User: Which surface of D,D-heptose 1,7-bisphosphate phosphatase from Pseudomonadota does this 67-residue minibinder cover?

Target: MTKYPALFLDRDGVINIDKGYVHNKENCEFINGIFDLVKRANQHSYKVVVVTNQAGIARGFYTEEQFLGFSEWMKNEFSNHQAFIDKIYFCPHHPVYGQGIYHVSCNCRKPAPGMFQQAQEEFDIDMSKSIMVGNNLSDIEAACAVDVKHRYLFIESKEKHILESDQAQEDPLLFRAITSLDQVNFLSA

Starting binder: QLRYEDLTPAQRYERRRKLLEKAFNQPVERYREMQEEGGMVNPEETERYIESLRENVERMLNRPETQ

Co-folded model of the target and the binder:
Amino acid sequence: MTKYPALFLDRDGVINIDKGYVHNKENCEFINGIFDLVKRANQHSYKVVVVTNQAGIARGFYTEEQFLGFSEWMKNEFSNHQAFIDKIYFCPHHPVYGQGIYHVSCNCRKPAPGMFQQAQEEFDIDMSKSIMVGNNLSDIEAACAVDVKHRYLFIESKEKHILESDQAQEDPLLFRAITSLDQVNFLSA
Amino acid sequence: QLRYEDLTPAQRYERRRKLLEKAFNQPVERYREMQEEGGMVNPEETERYIESLRENVERMLNRPETQ
């Protein structure tokens, strides 16, 4: 069986603007270029996999059912733009602020790699040809732990001045910093 | 500007350190802004969040170059 490359995406701060605990369509504002990014991934035969920490579930701010309903709506919105997400993985836990069954130290909360490992098994993913786009070091660290080859740290437009004062935007051991999702490359090896 | 392959190990380490510092400052500033805008300030929660980010930086900074 031929393994597939994957585009791994964080949700908050990559797909939608991070407003804290976004869990319904009314608060969802999509980041510019995200539909095109996913469409390009589809066109290059990448599996598109979302890997998101959802501590709001752990804290009791919304339920798994509410999150799953929102996630289904989001997948439909992408489909309406001819862009297709294969799976949304989430971690509902928090080791400090979790309530009840969600008060655990798990392997799925980034920077732990569990959601990536689950996706790799489910879709037979070739990590050496795969991409991660995240907006936090925990995203990058999780991707490194499973040898995802290409790692991008996305800087929202209001904060790109941080990068413009820096001469170096990339470290092969870490990530490439980007300010626009069109900077993500889908090269087949 | 020198290409990455032309840097000494010490130069690569320093470049990595500076890049990680910028990657650390971004979420810290955003977190503080969100707490101020929301009117909800919990010093213990803030310190835990910042400490978790420092732990990310430290682990990333100390990763072997031969990976």

Advisor: Its two helices cover a loop-rich surface around the target helix bearing Leu137 and Glu141, reaching the target's loops at Lys19, Tyr97 and Leu174. All structures and binding effects here are computed, not measured.

User: What does mutating the binder's Asn25 to Glu do?

Advisor: Asn25, in the first helix, has no lasting target contact. Even so, the variant underperforms badly in silico and cannot be placed reliably on the target. The contacts do not explain why.

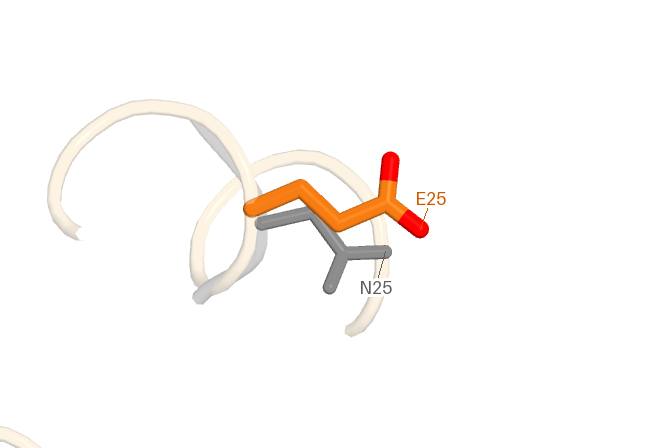
Asn25 to Glu, with the old side chain gray and the new one orange; target residues, otherwise blue, are too distant to appear. The close-ups each come from a single predicted structure, whose polar contacts are dashed; the discussion ignores those that don't recur across predictions.

User: And Gln26 to Ile?

Advisor: This first-helix glutamine rests against the target's Ile155 and Glu159. The predicted effect is strongly negative, leaving no dependable binding mode. A branched hydrocarbon may be a poor neighbor for the glutamate.

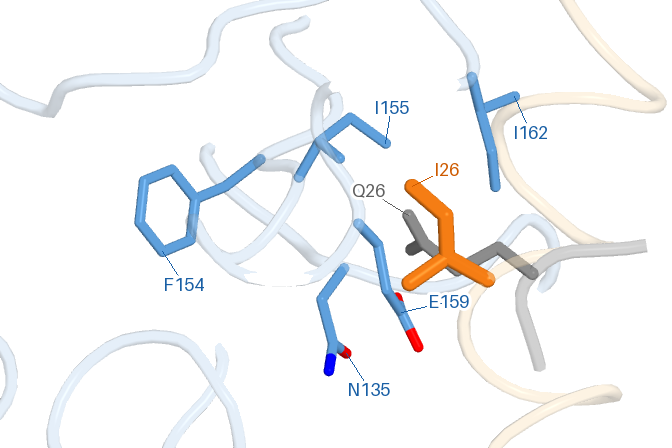
Gln26 to Ile, overlaid on the earlier pose, with target Ile155, Glu159 and Ile162.

User: What about Asn56 to Thr, in the second helix?

Advisor: Asn56 touches the target's Leu137 and hydrogen-bonds to its Glu141. Threonine comes out far behind in the prediction, so the starting design remains the current lead. The binder's placement becomes uncertain, perhaps because this interface relies on the amide's reach.

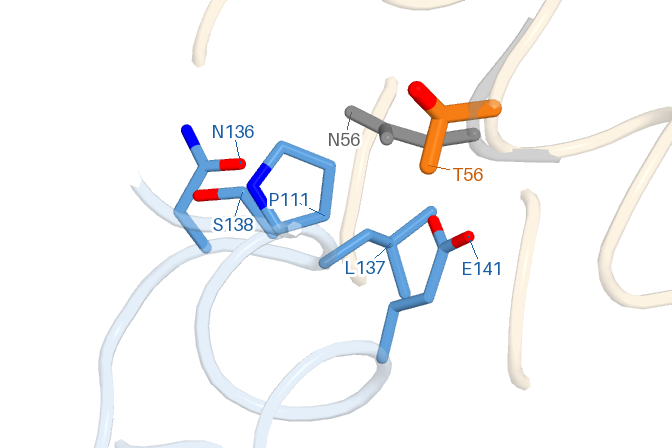
Asn56 to Thr, overlaid on the earlier pose, with target Leu137, Ser138 and Glu141.

User: How does Arg48 to Tyr fare?

Advisor: Arg48, in the second helix, lies against the target's Val96 and Tyr97. The variant outperforms the start in silico and becomes the current lead. Tyrosine keeps both contacts and adds the target's His94, while binder Glu44 gains a backbone hydrogen bond with Tyr97. An aromatic side chain probably suits this ring-rich loop.

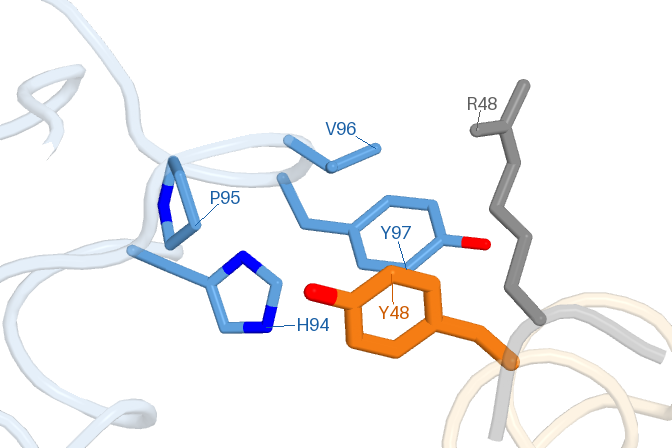
Arg48 to Tyr beside target His94, Pro95, Val96 and Tyr97.

User: What happens with Gly38 to Ile?

Advisor: Gly38, in the first helix, makes no consistent target contact. The mutation is predicted to stabilize the complex and is carried forward. Isoleucine meets the target's Tyr21, plausibly covering ring surface that glycine leaves exposed. Binder Gln26 also gains a hydrogen bond to target Glu159, and binder Met34 reaches target Gly20.

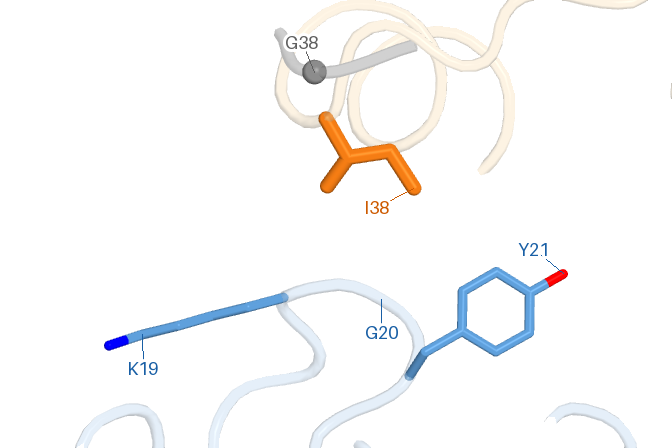
Gly38 to Ile with target Lys19, Gly20 and Tyr21.

User: And Asn25 to Glu on this background?

Advisor: Asn25 still has no regular partner on the target. This time the variant is level with the current lead by the score, and is not kept. Glutamate finds no partner either, and Gln26 loses its bond to target Glu159. The added contacts elsewhere may make the design more tolerant.

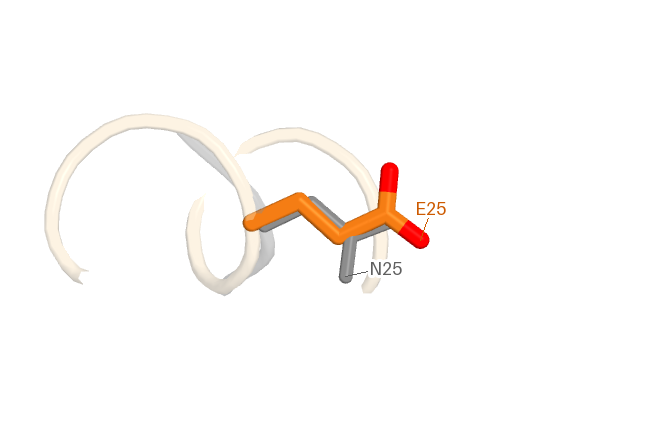
Asn25 to Glu, with no target residue near enough to draw.

User: What does Asn56 to Thr do here?

Advisor: Asn56 now touches the target's Leu137 and Glu141, hydrogen-bonding to Glu141 and the Ser138 backbone. The predicted effect is neutral, and asparagine stays. Threonine retains all but the Ser138 bond. As in the previous trial, a better-supported interface may absorb a change that the starting design cannot.

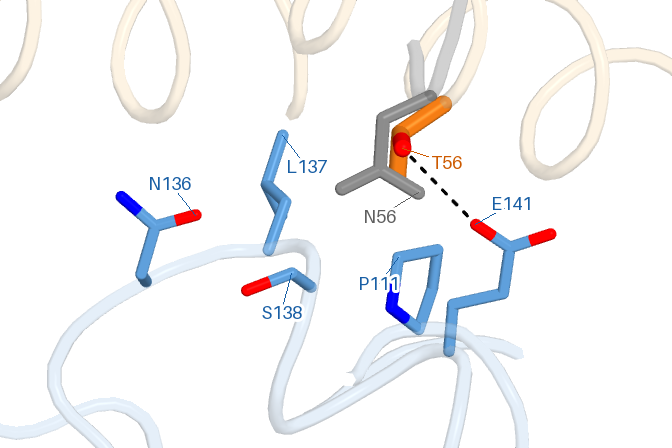
Asn56 to Thr among target Leu137, Ser138 and Glu141.

User: How about its neighbor, Val57 to Ala?

Advisor: Val57 only grazes the target's Leu137. The prediction hardly moves, so valine remains. Alanine brushes the same residue, suggesting that this position contributes little.

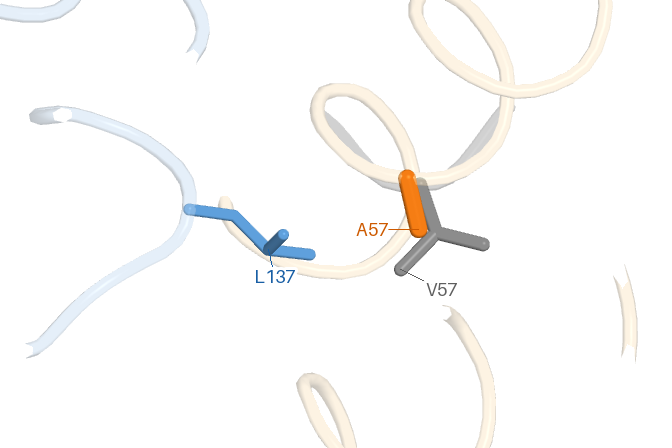
Val57 to Ala near target Leu137.

User: And Asn56 to Leu?

Advisor: Asn56 holds its hydrogen bonds to the target's Ser138 and Glu141. Leucine is far inferior by the score and is dropped. No trustworthy arrangement of the complex emerges. Unlike asparagine or threonine, leucine has no side-chain group for hydrogen bonding, which likely matters beside Glu141.

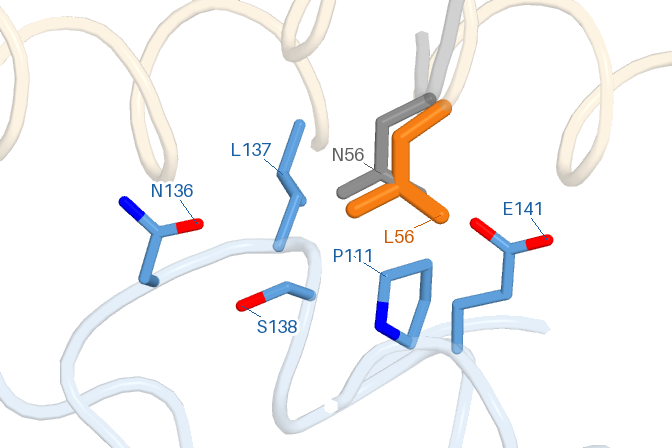
Asn56 to Leu, overlaid on the earlier pose, with target Leu137, Ser138 and Glu141.

User: What comes of Pro27 to Gln?

Advisor: Pro27, in the first helix, just skims the target's Asn136. Glutamine comes out ahead in the prediction and joins Tyr48 and Ile38 in the current lead. It sits against the target's Asn136 and Leu137 and hydrogen-bonds to the Leu137 backbone. These contacts probably help, and removing proline may also steady the helix.

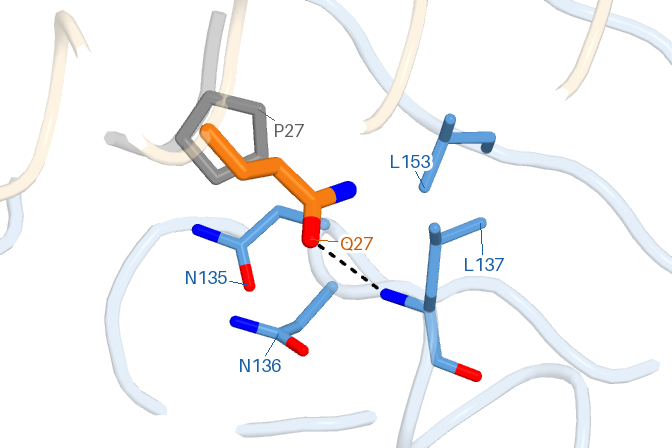
Pro27 to Gln with target Asn135, Asn136 and Leu137.

User: What about Lys22 to Tyr?

Advisor: This first-helix lysine hydrogen-bonds to the target's Ser165. The variant roughly ties with the current lead in silico and is set aside. Tyrosine instead contacts the target's Ile155, Ile162 and Leu163. Binder Arg15 gains target Gln167, while binder Gln26 shifts from Ile162 to Ile155. The gains and losses may cancel.

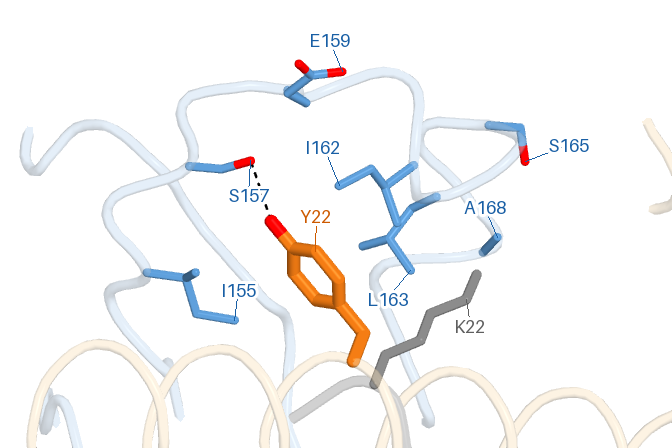
Lys22 to Tyr among target Ile155, Ile162, Leu163 and Ser165.

User: And Lys22 to Glu?

Advisor: The same bond to target Ser165 is at stake. Predicted stability is about unchanged, so lysine stays. Glutamate leans on the target's Leu163 instead, suggesting that neither that bond nor the positive charge is essential.

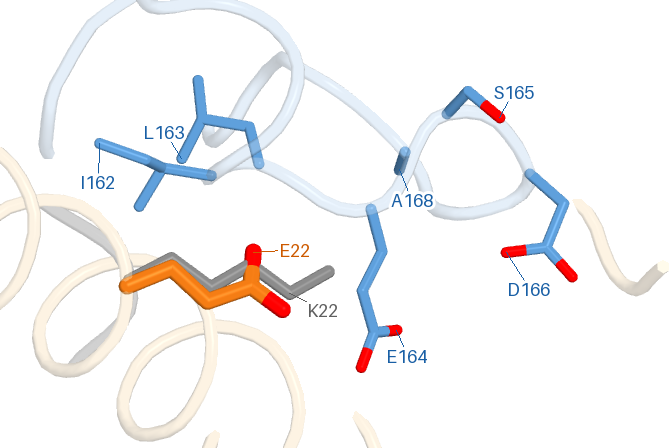
Lys22 to Glu near target Leu163, Glu164 and Ser165.

User: How does Met60 to Phe do?

Advisor: From the second helix, Met60 nestles among the target's Leu137, Ile140, Glu141 and Leu174. Phenylalanine comes out about even in the prediction and is not adopted. It touches the same residues, so either hydrophobic side chain seems to fit. Elsewhere, binder Glu33 approaches the like-charged target Glu159, and binder Arg16 loses target Asp171.

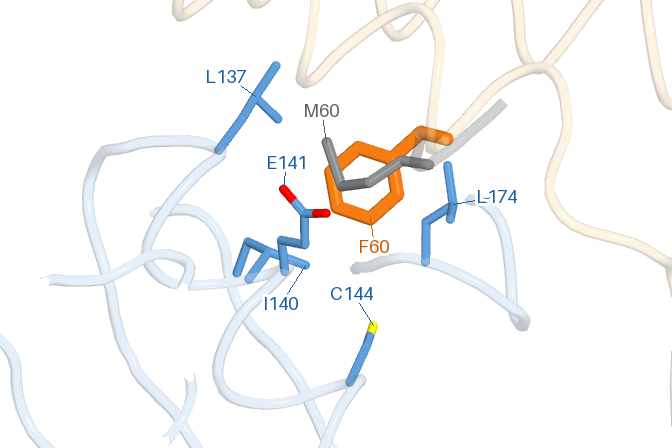
Met60 to Phe with target Leu137, Ile140, Glu141 and Leu174.

User: What about Ile38 to Leu?

Advisor: Ile38 lies against the target's Tyr21. The two versions are comparable by the score, and isoleucine remains. Leucine meets the same ring, so branching appears unimportant. Binder Arg63 gains a hydrogen bond to the target's Leu173 backbone, while binder Lys22 loses its bond to Ser165.

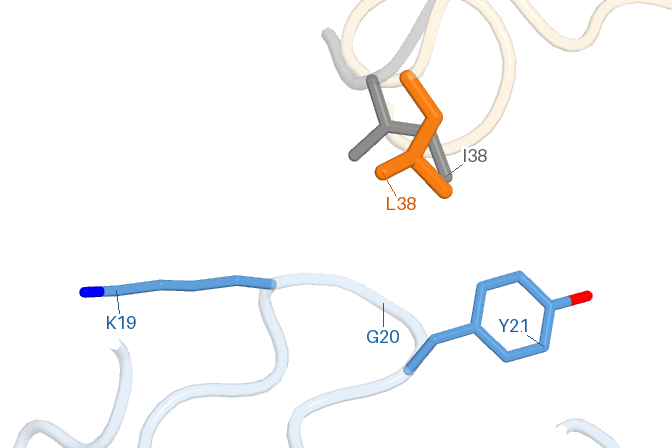
Ile38 to Leu beside target Lys19, Gly20 and Tyr21.

User: And the binder's Arg59 to Thr?

Advisor: This second-helix arginine touches the target's Glu141 and forms a salt bridge with it. The predicted effect is negligible, leaving the current lead unchanged. Threonine keeps the contact without the bridge, which seems dispensable. Binder Asn56 now touches target Ser138 without hydrogen-bonding to it, and binder Arg63 bonds to the target's Leu173 backbone.

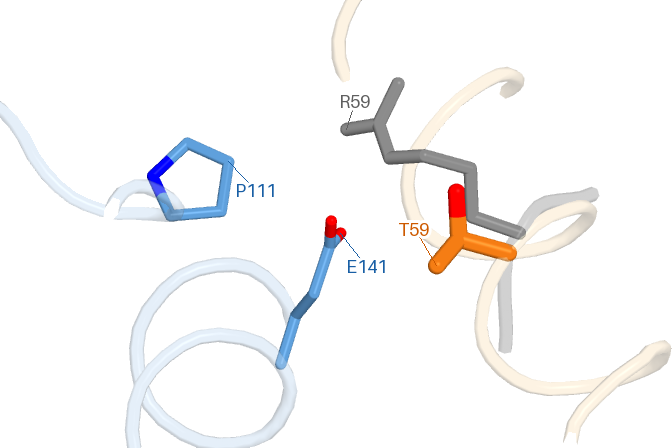
Binder Arg59 to Thr with target Pro111 and Glu141.

User: What of Arg59 to Leu?

Advisor: Arginine again starts paired with target Glu141. Leucine performs much the same in silico and is not retained. It still touches Glu141, and binder Arg63 takes over the salt bridge. That may offset the hydrogen bonds lost from Asn56 to target Ser138 and Glu141, and from Lys22 to target Ser165.

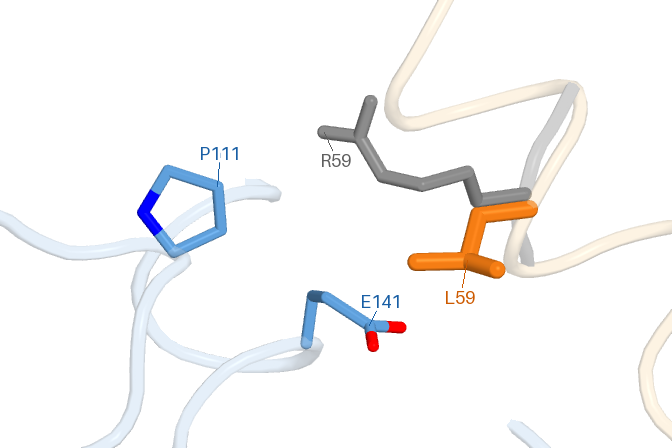
Binder Arg59 to Leu with target Pro111 and Glu141.

User: Which design is best overall?

Advisor: The one combining Pro27 to Gln, Gly38 to Ile and Arg48 to Tyr. It is far superior to the start by the score, and its interface is modelled with confidence.

Its sequence: QLRYEDLTPAQRYERRRKLLEKAFNQQVERYREMQEEIGMVNPEETEYYIESLRENVERMLNRPETQ

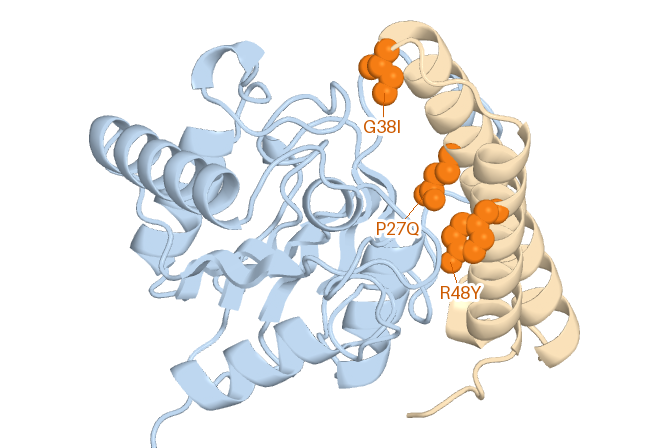
The whole complex, with the target pale blue, the binder pale orange and the side chains that differ from the start as orange spheres.

User: What does this target want from a binder?

Advisor: The predictions favor hydrophobic cover for the target's Leu137 and Leu174, from binder Leu20 and either Met or Phe at 60. Around that, they favor polar side chains: Gln26 for target Glu159, Gln27 for the target's Leu137 backbone, and Asn56 for its Ser138 and Glu141. Toward the outer loops, they favor Tyr48 against the target's His94, Val96 and Tyr97, and Ile or Leu at 38 against its Tyr21.

Binder positions 22, 57 and 59 tolerate the substitutions tried. The predictions argue against Ile at 26, Leu at 56, Pro at 27 and Gly at 38. Glu at 25 and Thr at 56 are tolerated only in the background carrying Tyr48 and Ile38, and bring no predicted gain there.